User: The target is the heterocyst frequency control protein PatD from Cyanobacteriota, or possibly one domain of it: MLPLSYRERYQVFLETLKQLQEHLHTDFNPKQLKAIFSQLQAQFQEEIMSLTGEELTGETRSRWQSSQTEVHRMMRLLQNDMMFLQTSRSSQTSQQRLTTVRDRVGKLIDFADAFTKE

The starting binder is a nanobody: QVQLQESGGGLVQAGGSLRLSCAKSGRTSSVLVMGWFRQAPGKEREFVAAIQTTLGTTNYADSVKGRFTILRDKGMNTAYLQMNSLEPEDTAVYYCAAEGRRRFSEENVRFWGQGTQVTVSS

The predicted pose of the binder on its target:
Amino acid sequence: MLPLSYRERYQVFLETLKQLQEHLHTDFNPKQLKAIFSQLQAQFQEEIMSLTGEELTGETRSRWQSSQTEVHRMMRLLQNDMMFLQTSRSSQTSQQRLTTVRDRVGKLIDFADAFTKE
Amino acid sequence: QVQLQESGGGLVQAGGSLRLSCAKSGRTSSVLVMGWFRQAPGKEREFVAAIQTTLGTTNYADSVKGRFTILRDKGMNTAYLQMNSLEPEDTAVYYCAAEGRRRFSEENVRFWGQGTQVTVSS
């Protein structure tokens, strides 16, 4: 089980991820998506990347470290996809990016949700 | 940690207006909603208004709809409560509140301001 402080940080992260997901599934507004994603990146930097795992032991630490590595990778990839999505002029390119972004956000939600419950 | 600094309270005649402000500082990325609660003498603290910090979506208690407007600045660090057509029953201590969940409720408030008195005389 993760410490309460870890779970609280992932809870905030999860709320913003869900907000992003909701706006990716409607007629999205690029300004709104940019604003939500900027909040998510700030939370990642301030609340998630600062977690060291030093308080964790055994299998909990190993599972957390593996998942956190994936979260870091997905956030980097998502940043690139969001940048291209906001500047894309082709509707086909935008739809392919949007599909990838939706999938990546869904996976991030799964990681964050698991950490709020454990 | 997040700190909330309130200002703008005071004494006003019925029908008058006041504007409250609340600035957040510190690790503010954890704040998703800002708003106000108020507590009149002898009453329970009650919700007044809330604004989502990123998208600006607002919610109001029925008792203040049409008279109060909640706003935020471009930097999203300051929320304002414009209170128009004030009535004596609006007299209360107004508390700025900040939450890390999108549903704004007293039990979910993570950070409180110090409170500012608003007094509406008839």

Where do they meet?

Expert: On a helical surface of PatD, where glutamates and glutamines surround the nonpolar V12, A35, I36 and A42. The nanobody reaches it with all three binding loops: CDR1 (R27, S29, S30, L32), CDR2 (T54, L55) and CDR3 (R101, R102). Numbering is sequential along each chain, with no antibody scheme. All structures and binding effects here are computed by a model, not measured.

User: With the starting nanobody as the current lead, what do R27->W, L32->S, L55->M and G100->A do?

Expert: Predicted affinity is far lower, and the model finds no reliable pose. In the lead, R27 forms a salt bridge with target E47, L32 rests on target E15 and Q39, and L55 sits against target H23, Q32 and I36, while G100 only grazes the surface. Losing a charge pair or disturbing either leucine could be responsible.

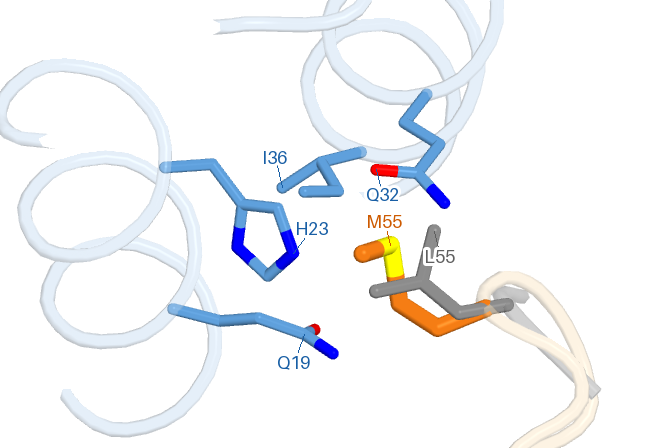
Binder L55->M is overlaid on the lead's pose near Q19, H23, Q32 and I36, with the old side chain gray, the new one orange and target residues blue. Each close-up shows one of several predicted models, with close polar atoms joined by dashes; the text goes by what most predictions agree on, which may be fewer bonds.

User: How about S30->G with R103->G?

Expert: This variant is much less likely to bind, by the model, and its placement is uncertain. S30 touches target V12, and glycine has no side chain to offer there. R103 has no lasting target contact, but two new glycines may also make the loops too flexible.

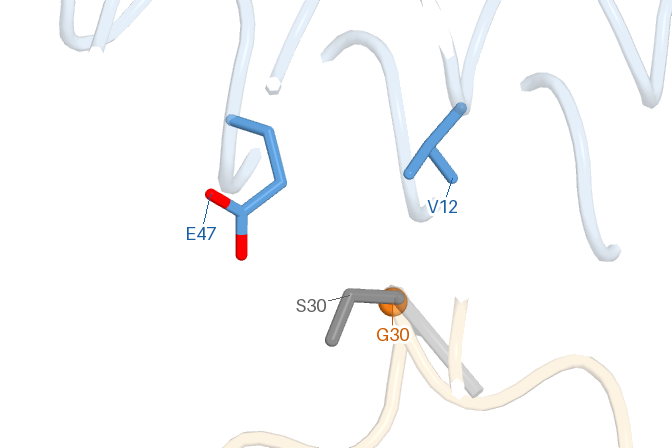
Binder S30->G is shown with target V12 and E47.

User: And R27->Y with S29->K?

Expert: It is far inferior by the score, with no dependable pose. Tyrosine cannot keep the salt bridge to target E47. S29 lies against target A42 and Q43, hydrogen bonding to E46 and, through backbone, to Q39, Q43 and E46. Lysine may disrupt that close fit despite the acids nearby.

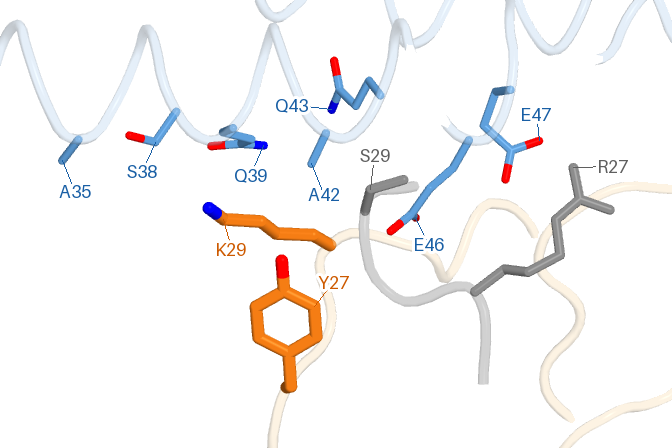
Binder S29->K and R27->Y appear near target Q39, A42, Q43, E46 and E47.

User: What if R27->Y is paired with R102->L?

Expert: Predicted affinity is again much lower, and no clear pose emerges. In the lead, R102 lies along target Q19 and forms salt bridges with E15 and E22. Removing both arginines plausibly costs the charge pairing on two acidic patches at once.

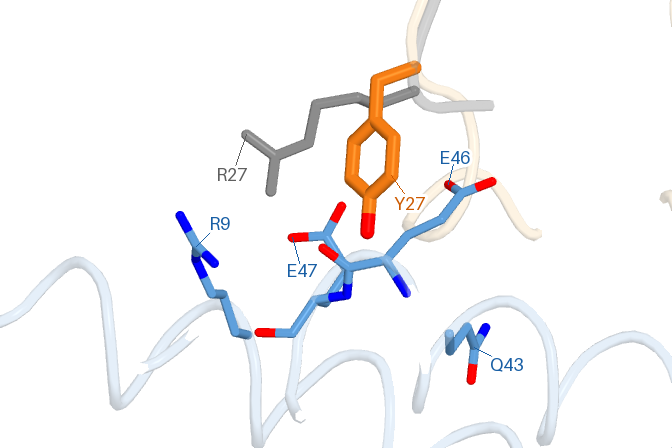
Binder R27->Y is overlaid on the lead's pose beside target R9, Q43, E46 and E47.

User: What about S29->F, L32->F, T54->S and L55->P?

Expert: By the model, binding is far less likely, and the complex is poorly defined. CDR1 gains two bulky rings where it meets the target around Q39. In CDR2, serine lacks a methyl group of T54, which rests on target A35 and I36, and proline constrains the backbone where L55 also meets I36. Any of these could matter.

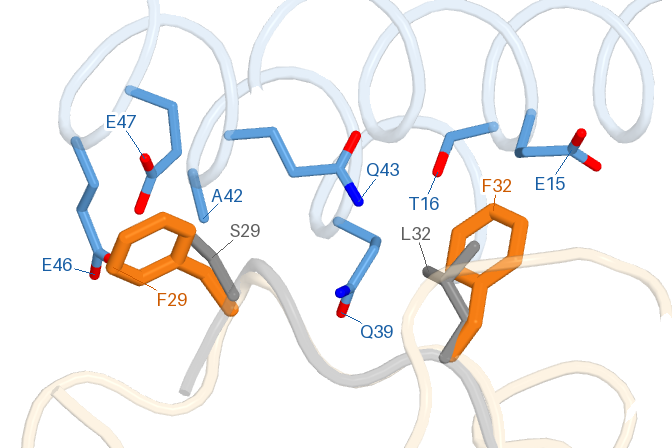
Binder S29->F and L32->F are overlaid on the lead's pose near target E15, Q39, A42 and E46.

User: How does R27->Y fare with S29->H?

Expert: The score rates it far inferior, and the pose is unreliable. Histidine replaces the serine's small hydrogen bonding group near target E46 with a ring. The shared loss of R27 is a suspect in all three R27->Y variants, though none isolates it.

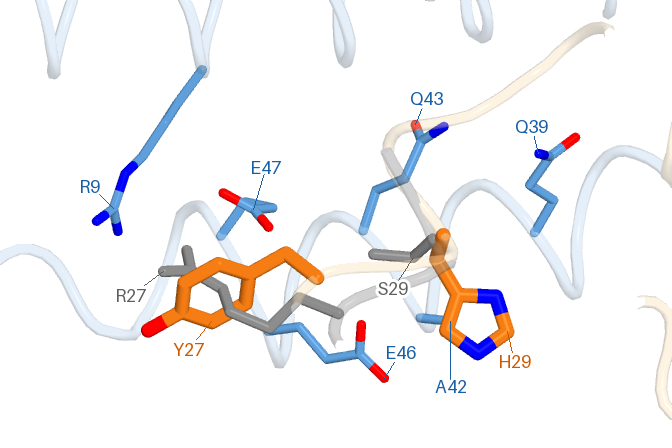
Binder S29->H and R27->Y are drawn with target R9, Q43, E46 and E47.

User: What happens with S29->L and S30->L?

Expert: Predicted affinity is far higher, and this becomes the current lead. L29 lies against target A42, Q43 and E46, keeping only the backbone hydrogen bond to Q43. L30 reaches beyond target V12 to R9 and E47, while binder L32 trades contact with target Q39 for V12. Charged side chains have nonpolar stems, and covering these along with V12 and A42 seems to outweigh the lost hydrogen bonds.

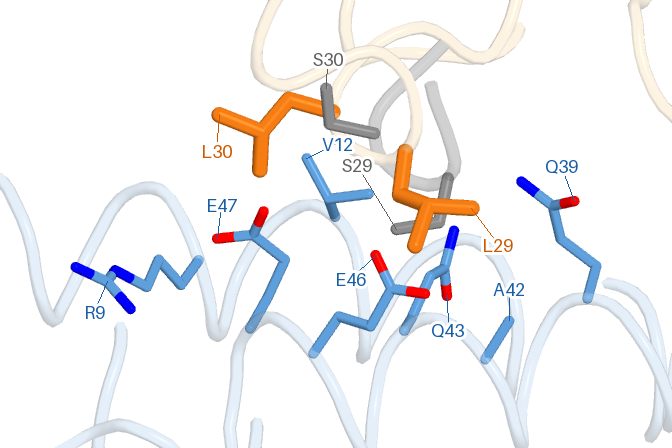
Binder S29->L and S30->L sit among target R9, V12, A42, Q43, E46 and E47.

User: From there, what do L30->M and G100->L do?

Expert: The variant is superior by the score and takes over as the current lead. M30 keeps the leucine's contacts and adds target E8. Where G100 only brushed target V12 and E15, L100 settles against E8 and V12. Binder L29 no longer packs against target Q43, but fuller burial of V12 may more than compensate.

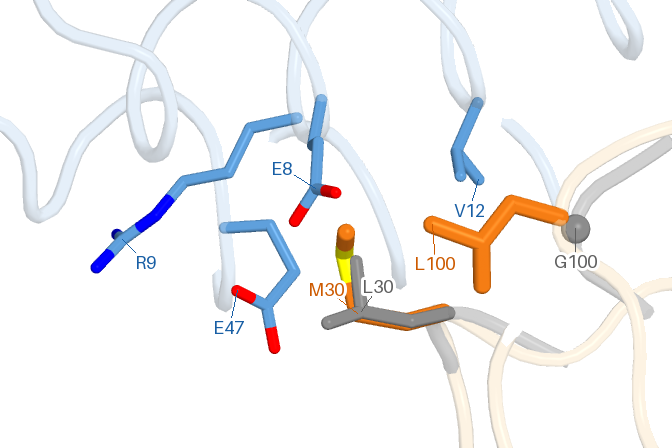
Binder L30->M and G100->L are shown with target E8, R9, V12 and E47.

User: And R27->Q with M30->N?

Expert: It is much less likely to bind, by the model, which cannot place it with confidence. Glutamine lacks the charge that pairs with target E47, and short, polar asparagine is probably a poor substitute for methionine over target V12.

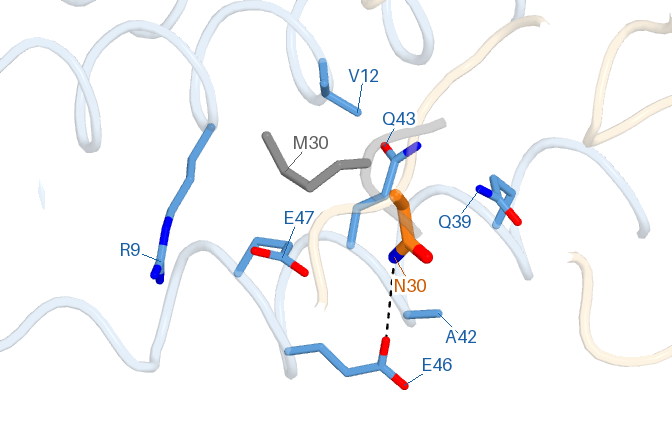
Binder M30->N appears near target R9, V12 and E47.

User: What about L29->Y with T53->E?

Expert: Predicted affinity is about the same, so the current lead stays. Y29 keeps the leucine's contacts with target A42 and E46 and the backbone bond to Q43, and also leans on Q43. T53 only grazes target Q39, E53 makes no persistent contact, and binder L100 loses target E8. Position 29 apparently has room for a ring in this setting.

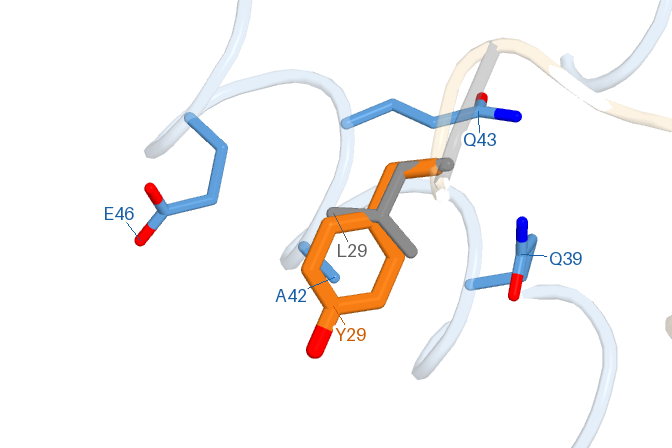
Binder L29->Y is drawn with target Q39, A42, Q43 and E46.

User: How do M30->L, V33->I, T53->E and E99->D fare together?

Expert: This variant is more likely to bind, by the model, and all four mutations pass into the current lead. L30 holds target R9, V12 and E47 but gives up E8, and binder L29 loses its backbone bond to target Q43. I33, E53 and D99 have no lasting hold on the target, so the contacts do not explain the gain.

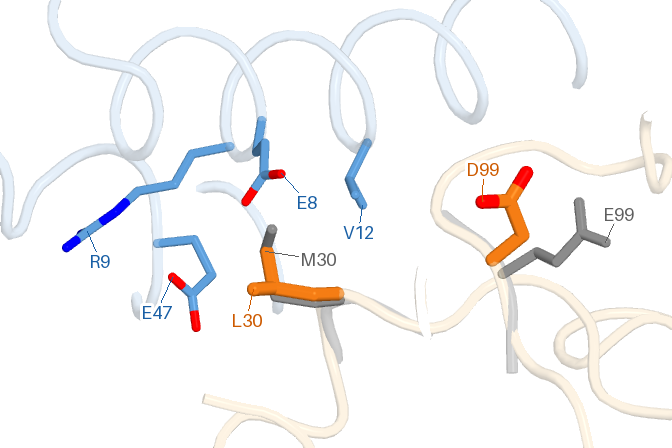
Binder M30->L and E99->D are shown with target E8, R9, V12 and E47.

User: What comes of L29->F with Q52->E?

Expert: It is inferior by the score. F29 adds target E47 to the leucine's contacts with A42 and E46, and E52 hydrogen bonds to target Q19, which Q52 hardly reached. Binder T54 shifts from target A35 to Q39. That shift, or extra negative charge facing an acidic surface, might offset the new contacts.

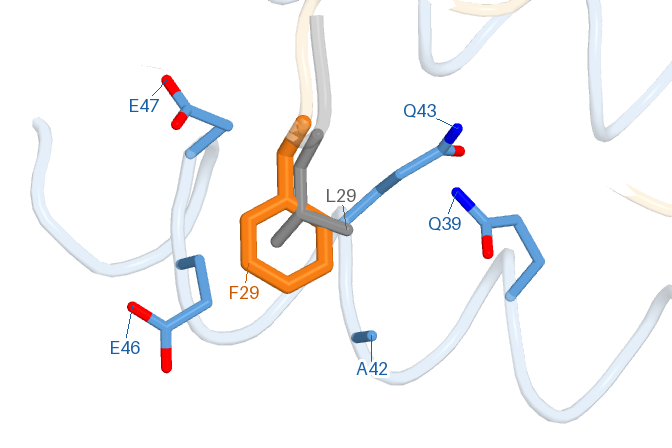
Binder L29->F lies beside target Q39, A42, Q43, E46 and E47.

User: And L29->I with T54->K?

Expert: Predicted affinity is far lower, with no trustworthy pose. Isoleucine branches next to the backbone and may fit less well against target A42 and E46. Lysine, meanwhile, brings a long, charged side chain to where threonine meets the nonpolar target residues A35 and I36.

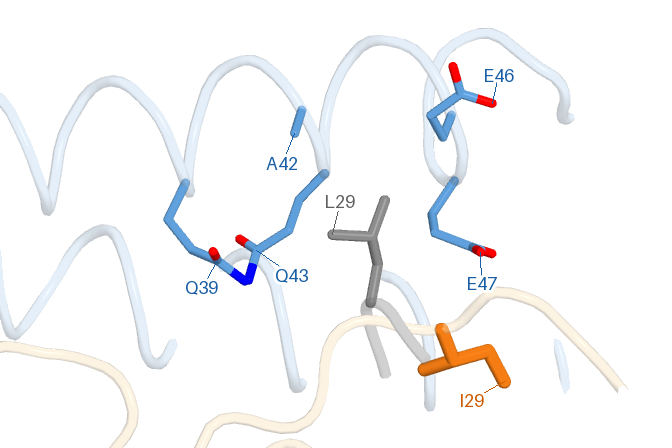
Binder L29->I is overlaid on the lead's pose near target A42, Q43 and E46.

User: What about L29->V with R102->V?

Expert: The model finds this one much less likely to bind and settles on no pose. Valine at 29 has less reach toward target A42 and E46. At 102 it cannot reproduce the arginine's salt bridges to target E15 and E22, or the hydrogen bond to the E15 backbone seen in the current lead.

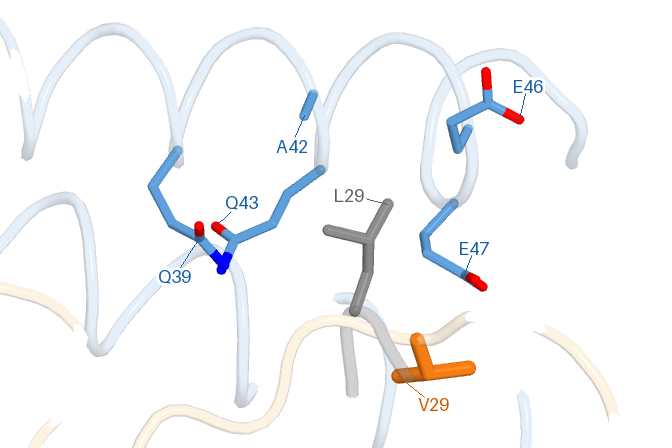
Binder L29->V is overlaid on the lead's pose near target A42, Q43 and E46.

User: How about L30->K with R102->D?

Expert: By the score it is far inferior, and its position on the target is unresolved. Lysine puts a charge where leucine covers target V12, close to R9 as well as E47. Aspartate reverses the charge facing target E15 and E22, probably turning attraction into repulsion.

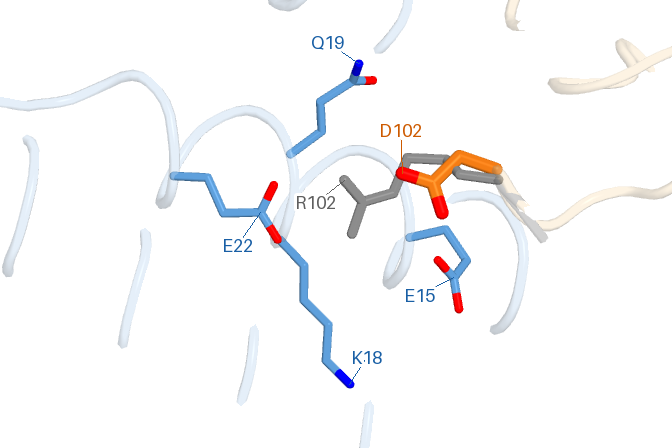
Binder R102->D is overlaid on the lead's pose with target E15, K18, Q19 and E22.

User: What do R27->K, L30->I, R101->Q and R102->Q do?

Expert: Predicted affinity is much lower. K27 keeps the positive charge but loses the salt bridge to target E47. I30 touches target V12 and Q43, letting go of R9 and E47. Q101 retains target E15 but not Q11, and Q102 hydrogen bonds to target Q19 without the arginine's salt bridges. Binder L29 also loses target A42 and E46, and T54 loses A35, suggesting that the whole interface loosens.

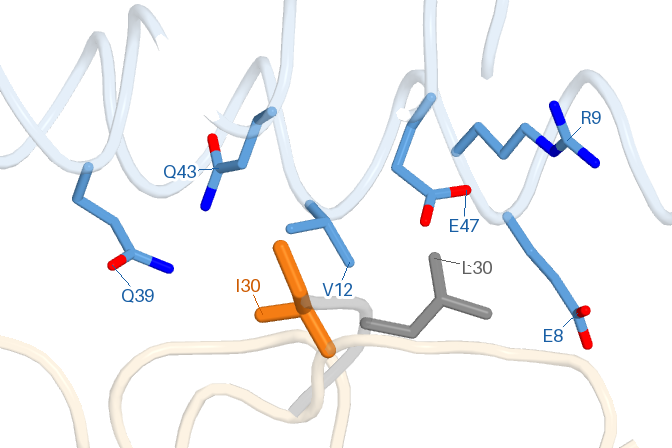
Binder L30->I is shown near target R9, V12, Q43 and E47.

User: Which design comes out best overall?

Expert: The current lead, which carries S29->L, S30->L, V33->I, T53->E, E99->D and G100->L. Its predicted affinity is far higher than the starting nanobody's, and its modelled interface is confident.

Its sequence is: QVQLQESGGGLVQAGGSLRLSCAKSGRTLLVLIMGWFRQAPGKEREFVAAIQETLGTTNYADSVKGRFTILRDKGMNTAYLQMNSLEPEDTAVYYCAADLRRRFSEENVRFWGQGTQVTVSS

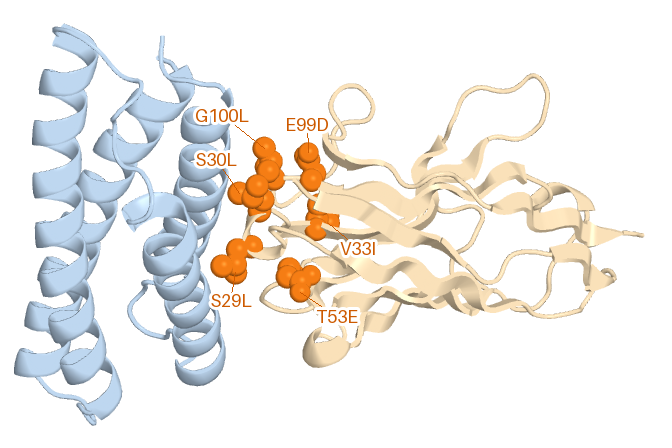
The whole final complex shows the target in pale blue, the binder in pale orange and the side chains that differ from the start as orange spheres.

User: So what does this target want from a binder?

Expert: The predictions favor nonpolar packing flanked by arginines, though mutations always come in groups, so individual roles are inferred. Binder L30, L32 and L100 gather around target V12, with methionine also workable at 30. Leucine at 29 covers target A42 and E46, and tyrosine appears tolerated there. Binder T54 and L55 cover the patch around target I36.

Among the binder's arginines, R102 pairs with target E15 and E22, R27 with E47 despite the nearby R9, and R110 with E8, while R101 rests on Q11 and E15. Every variant replacing R27 or R102 has far lower predicted affinity, so the model favors keeping both. More tentatively, it argues against glycine, polar or charged replacements for L30, branching next to the backbone at 29 or 30, and lysine at 54.